Interviewer: The target is a YdhG-like domain-containing protein from Eubacteriales, and the binder is a nanobody.

Target sequence: MEKLRGLILDCSPDITEKISWGMATFVLNGNLVHFSSQKRHLGFHPTPSAIKAFADQLGEYSYSKGTVQFPYDKPMPYDPIRKMVLFRVEEQQKK

Starting nanobody: QVQLVESGGGSVQAGGSLRLSCAASGSTSRFSLLGWFRQAPGKEREGVAALLLDLDETYYANSVKGRFTVSLDNAKNTVYLQMNSLKPEDTALYYCAAIPKDDDLSFDESGMSYWGQGTQVTVSA

Folding the sequences together gives this model.
């Protein structure tokens, strides 16, 4: 989780962090992304817009409108995560 | 019209257990998130536990993790909060809250579209 936290914070110097509902919550002009440690997977919440934009790269994962699940027994997909966070950073900066 | 009605609050000694219920006036499948907030006297309302319905994920405040369990009975359109090993600091007014399926997911109180009236939980030392 520390590597993922660092990866997210590196996407912009304007990102701040808080804990909400026991989840790591990242903020830039409002909530940016969240992640949570579930029993067998990481729950990643990059919002519906990021899920929609990256849906064709999420085909091997379980996902819904605003959430994707990354199993711990597979390599963590840091590059797709970084891309989704950068996408969200751009959206929040246009506010 | 969505209505959320809490019940099951009361007084209990420290170490005891209570189960809160939140009955929805319609199918819970119309929500993306159902959860519980609480507000202790003189404090801001805080998130306690929540259930994400589309992926069956749960979230817990660090202060209650391991002691509280959120669950859903789809047949009864009711979300529960099982509270074990209760402490005096759990004393608060407990609220049920929800986000509709079509709304953006949010984990703070400003993002909740529907609220119950609250049920009081009091834990004596």

Where do they meet?

Designer: On a set of target strands and loops that includes Trp21, Met23, His34, His45 and Gln69. The nanobody reaches them mainly through its CDR2 and CDR3 loops. Numbering runs sequentially along each chain, without an antibody scheme. Every structure and outcome here comes from a prediction, with no lab measurement behind it.

Interviewer: What does D103W+F107E+D108Y do in CDR3?

Designer: The modelled interface deteriorates. Binder Phe107 starts out against target Trp21, Met23, His34 and His45, while the two aspartates only graze the target. None of the replacements is placed reliably. Putting a charge where that ring sits is a plausible cost, but the three mutations cannot be separated.

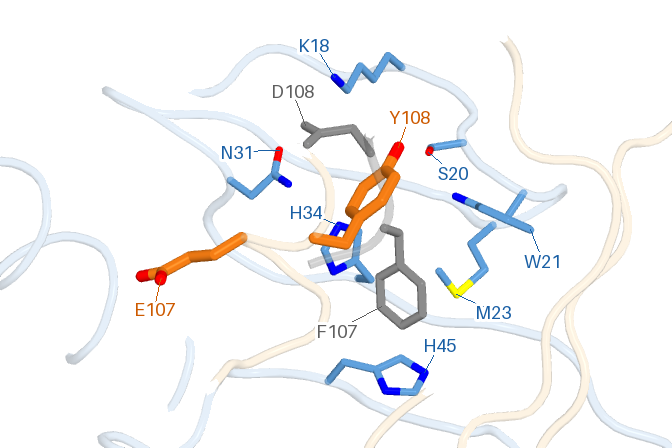
F107E and D108Y are overlaid on the earlier pose near target Trp21, Met23 and Asn31, with old side chains gray, new ones orange and target residues blue. Throughout, dashed lines are the polar contacts of just the one model drawn; the discussion ignores those that don't recur across predictions.

Interviewer: And D54L, in CDR2?

Designer: That mutant is a far poorer predicted binder. Binder Asp54 hydrogen-bonds to target Ser64, whereas the leucine has no dependable position. Its side chain cannot form that bond, which suggests this spot suits a polar group.

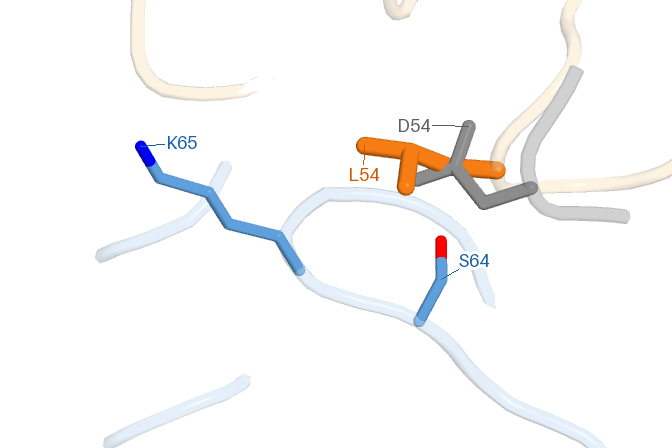
D54L is overlaid on the earlier pose beside target Ser64 and Lys65.

Interviewer: What about F107W?

Designer: The modelled interface holds about level. Tryptophan covers the same target residues as phenylalanine and keeps the backbone hydrogen bond to Trp21, though not to Ser20. Binder Leu105 gains contact with target Gly66, while CDR2 loses some contacts. A larger aromatic ring seems to fit without adding much, and the starting design stays.

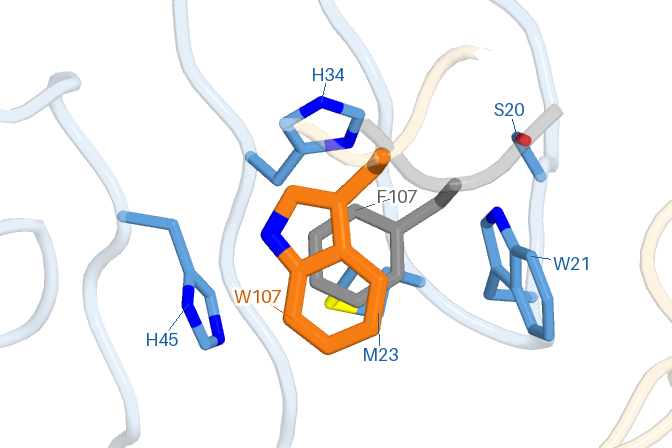
F107W is shown with target Trp21, Met23, His34 and His45.

Interviewer: How does D108E fare?

Designer: It gives a poorer predicted binder. Binder Asp108 only brushes target Lys18, Trp21 and Asn31, and the glutamate's placement is uncertain. The charge is the same and the side chain just one carbon longer, so these faint contacts do not explain the loss.

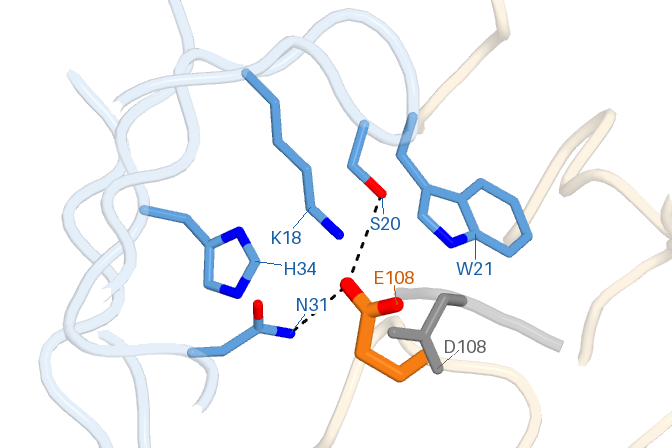
D108E appears near target Lys18, Trp21 and Asn31.

Interviewer: Back in CDR2, what happens with T58R?

Designer: Predicted binding is essentially unchanged. Threonine and arginine both hydrogen-bond to target Gln38 through their backbone, which probably explains why such different side chains are tolerated.

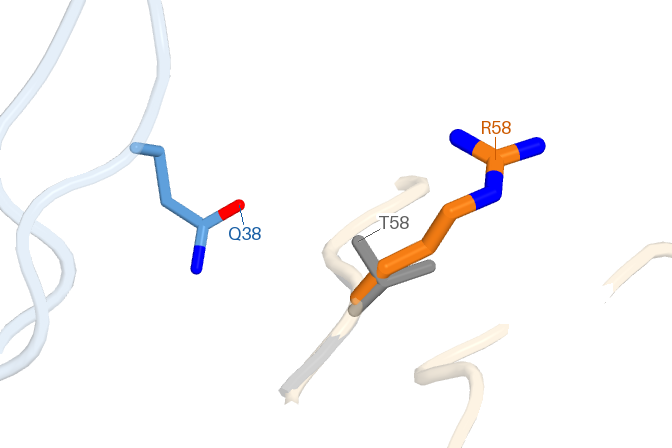
T58R is shown beside target Gln38.

Interviewer: And next door, Y59T?

Designer: The modelled interface deteriorates sharply. Binder Tyr59 lies against target Met23, Ser36 and His45, and the model cannot settle on a place for threonine. This short, branched side chain may give up the ring's contacts without supplying alternatives.

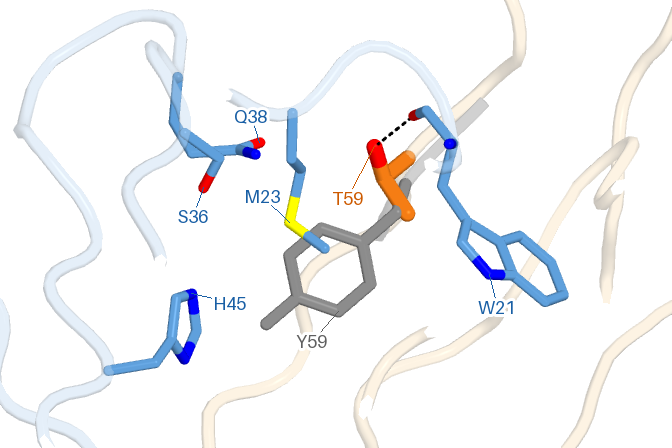
Y59T is drawn with target Met23, Ser36 and His45.

Interviewer: What does R30S do in CDR1?

Designer: It leaves the modelled interface much as it is. Neither arginine nor serine keeps a contact with the target, so the charge there appears to matter little.

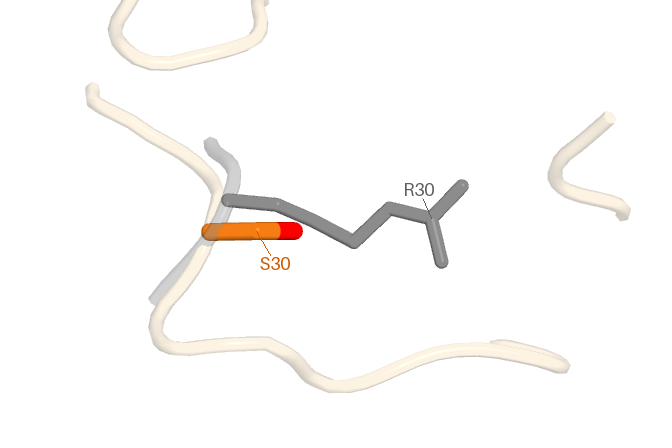
R30S is shown with no target residue close enough to draw.

Interviewer: What about A50D?

Designer: The mutant is a much poorer predicted binder. Ala50, in the binder's CDR2, rests against target Trp21, and the aspartate cannot be positioned with confidence. Pressing a carboxylate against that ring would strip water from the charge with little compensation, a likely reason for the loss.

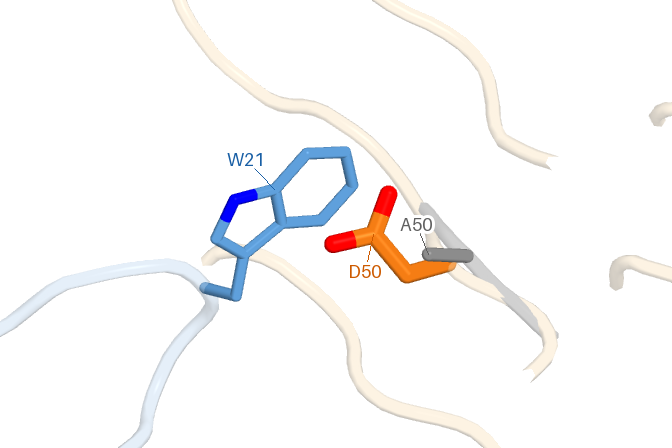
A50D is overlaid on the earlier pose next to target Trp21.

Interviewer: How does E57H turn out?

Designer: The modelled interface deteriorates. Glu57, also in CDR2, lies against target Gln38 and His41 and hydrogen-bonds to His41 and Gln69. Histidine is left without a clear position. It can form hydrogen bonds too, but its ring probably cannot reproduce the geometry of a flexible carboxylate.

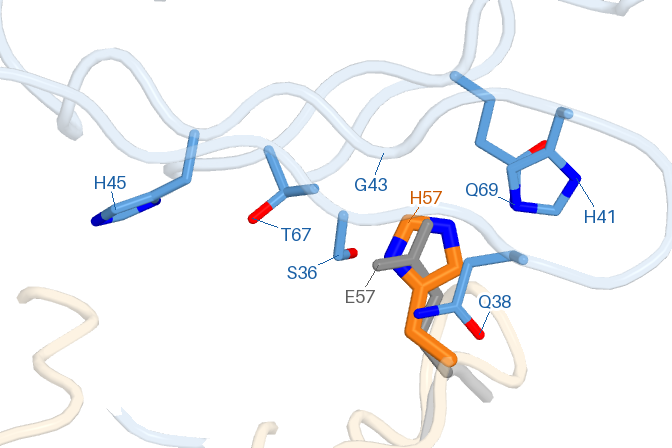
E57H appears among target Gln38, His41 and Gln69.

Interviewer: And E57N at the same position?

Designer: Here the modelled interface deteriorates greatly, and the new residue is again unresolved. Asparagine is neutral and shorter than glutamate. Together, these mutants suggest that bridging target His41 and Gln69 takes glutamate's reach, its charge, or both.

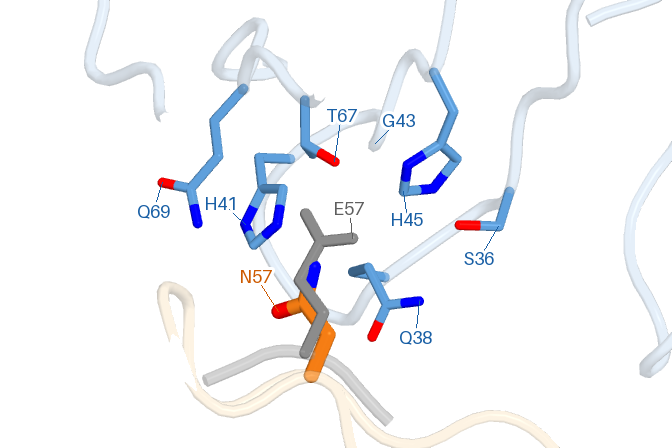
E57N is shown with target Gln38, His41 and Gln69.

Interviewer: What does Y59N do?

Designer: It is about an equal predicted binder. Asparagine trades the tyrosine's packing for contact with target Trp21 and hydrogen bonds to Ser36 and Gln38. Other contacts shift as well: binder Tyr60 gains a backbone bond to Trp21, while binder Phe107 stops packing against it. The new bonds may compensate in a way threonine cannot, but the mutation is not kept.

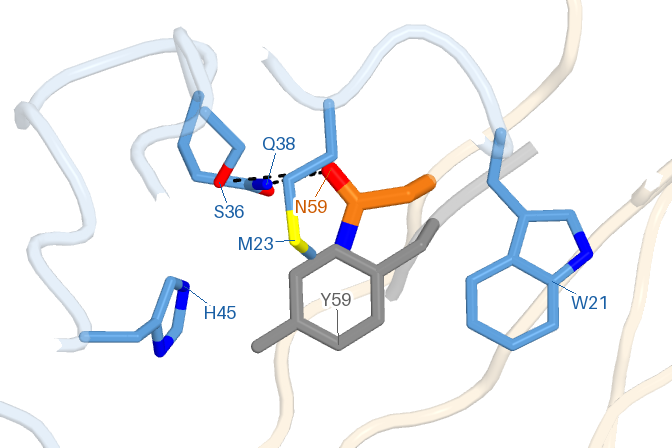
Y59N is drawn near target Trp21, Ser36 and Gln38.

Interviewer: What about L52T+T58S+D102G?

Designer: That makes a far poorer predicted binder, with none of the new residues reliably located. Beforehand, binder Leu52 touches target Thr67, and binder Thr58 and Asp102 make backbone hydrogen bonds to target Gln38 and Lys65, respectively. Lost packing or a floppier CDR3 could contribute, but no single mutation can be blamed.

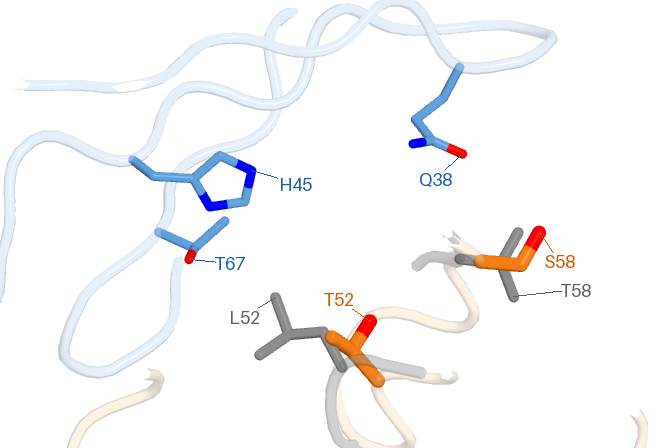
L52T and T58S are shown with target Gln38, His45 and Thr67.

Interviewer: How does L55M fare?

Designer: The modelled interface improves. In CDR2, Leu55 lies along target Tyr63, Ser64, Thr67 and Gln69, with a backbone hydrogen bond to Gln69. Methionine keeps all of that and also reaches Ser62. Its longer, unbranched side chain seems to follow this surface better. This mutant becomes the best design so far.

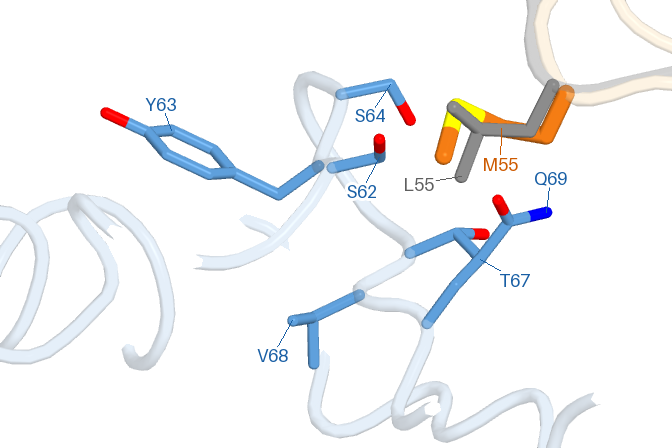
L55M appears beside target Ser62, Tyr63, Ser64, Thr67 and Gln69.

Interviewer: On that background, what does D103S+D108E+M112F do?

Designer: It yields a better predicted binder, and all three CDR3 mutations carry forward. Phe112 rests against target Trp21, where methionine has no lasting contact. Glu108 packs against target Asn31 in place of aspartate's hydrogen bond, and Ser103 gives up a faint touch on target Lys65. Binder Tyr59 loses contact with Trp21. The new aromatic pairing is an appealing explanation, given that D108E alone hurts the starting design, but this mutant does not isolate it.

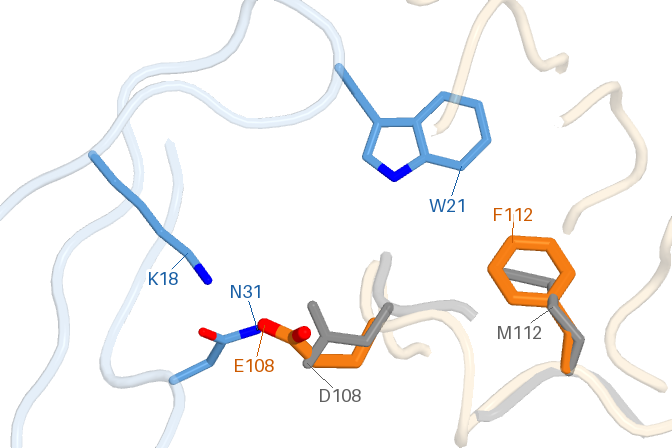
D108E and M112F are drawn with target Lys18, Trp21 and Asn31.

Interviewer: And L34V, in CDR1?

Designer: Predicted binding is on a par with the best design so far. Neither side chain holds a contact with the target, and the nanobody appears to tolerate the smaller one. Leucine stays.

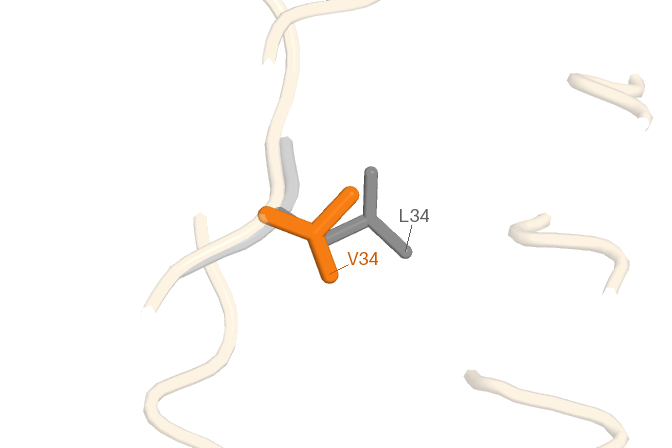
L34V is shown with no target residue within drawing range.

Interviewer: What happens with S106D?

Designer: The modelled interface improves, making this the best design so far. Neither serine nor aspartate at this CDR3 position steadily touches the target, so the contacts do not explain the gain. An effect on loop shape or longer-range electrostatics is possible, but that is conjecture.

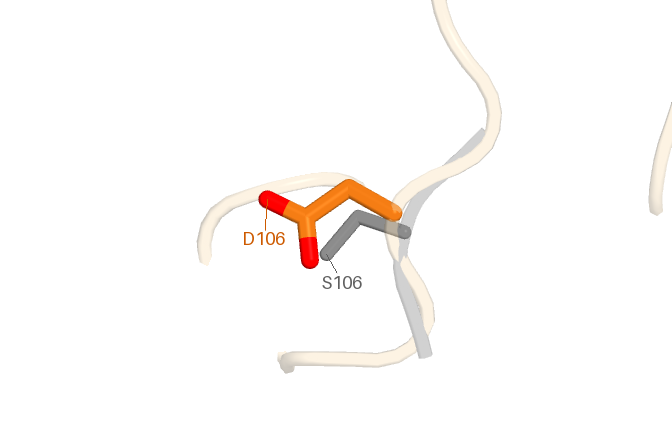
S106D is shown without target residues, as none is near enough.

Interviewer: What about S103R+L105K+F107I?

Designer: The result is a much poorer predicted binder. Ile107 still meets target Met23 and His34 but loses the phenylalanine's contacts with Trp21 and His45. Arg103 only skims target Lys65, and Lys105 has no steady partner. Binder Glu57 also loses its hydrogen bond to His45, and binder Glu108 its salt bridge to target Lys18. Both the missing ring and the added positive charges could be responsible.

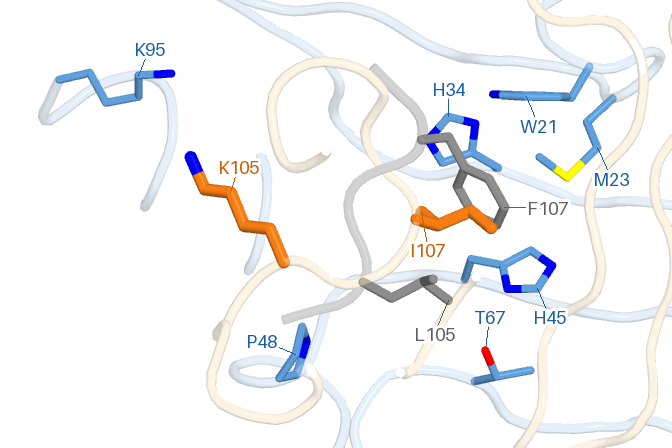
L105K and F107I appear with target Trp21, Met23, His34, His45 and Thr67.

Interviewer: What does the reversal F112M do?

Designer: The modelled interface deteriorates severely. Methionine hardly reaches target Trp21, and binder Phe107 loses its packing there too. This isolates position 112: phenylalanine matters in this design, perhaps because it both touches Trp21 and supports a cluster of aromatic rings around it.

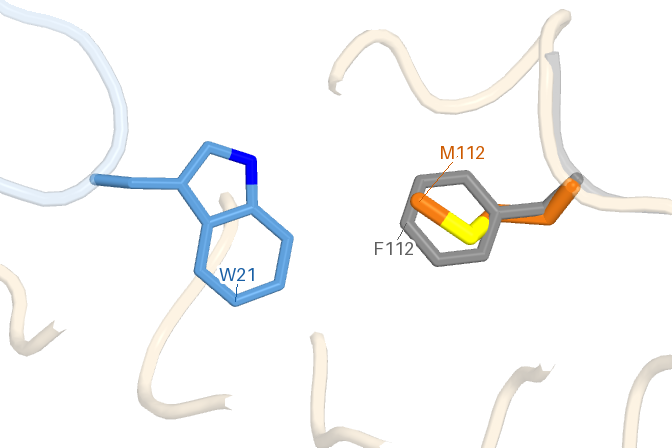
F112M is shown next to target Trp21.

Interviewer: And D54N?

Designer: It is a poorer predicted binder than the best design so far. In this background, aspartate and asparagine both merely brush target Ser64, while the mutant loses the hydrogen bond from binder Tyr59 to target His45. The local contacts explain little. Since leucine and asparagine both remove the negative charge, that charge may matter beyond polarity alone.

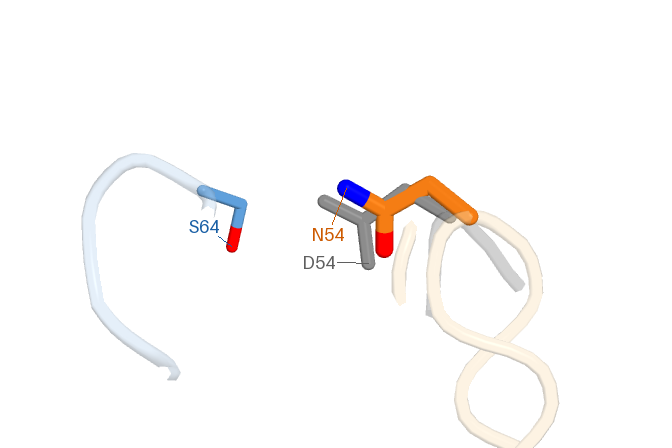
D54N is drawn beside target Ser64.

Interviewer: Which design comes out best overall?

Designer: The one carrying L55M+D103S+S106D+D108E+M112F. It is a far better predicted binder than the start, and its interface is modelled with confidence.

Its sequence is: QVQLVESGGGSVQAGGSLRLSCAASGSTSRFSLLGWFRQAPGKEREGVAALLLDMDETYYANSVKGRFTVSLDNAKNTVYLQMNSLKPEDTALYYCAAIPKDSDLDFEESGFSYWGQGTQVTVSA

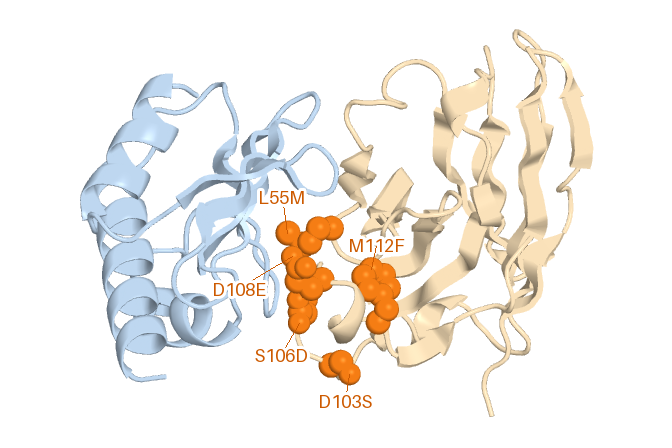
The whole final complex has the target in pale blue and the binder in pale orange, with side chains that differ from the start as orange spheres.

Interviewer: So what does this target want from a binder?

Designer: The predictions favor a nonpolar surround for target Trp21, built from binder Phe37, Ala50, Phe107 and Phe112. Position 107 also covers target Met23, His34 and His45, and accepts tryptophan. Binder Tyr60 adds backbone hydrogen bonds to target Trp21 and Gly22.

In CDR2, they favor methionine at 55 for the target surface from Ser62 to Gln69, and glutamate at 57 for hydrogen bonds to target His41, His45 and Gln69. Position 59 works with tyrosine, or with asparagine in the starting background, while 58 bonds through its backbone and tolerates arginine.

They also favor several acidic residues. Binder Asp104 and Glu108 form salt bridges with target Lys65 and Lys18, respectively, although Glu108 is kept only as part of a combination. Aspartate is preferred at 54 and 106 for less clear reasons.

The predictions argue against aspartate at 50, leucine or asparagine at 54, histidine or asparagine at 57, threonine at 59, and changes that take aromatic rings away from target Trp21.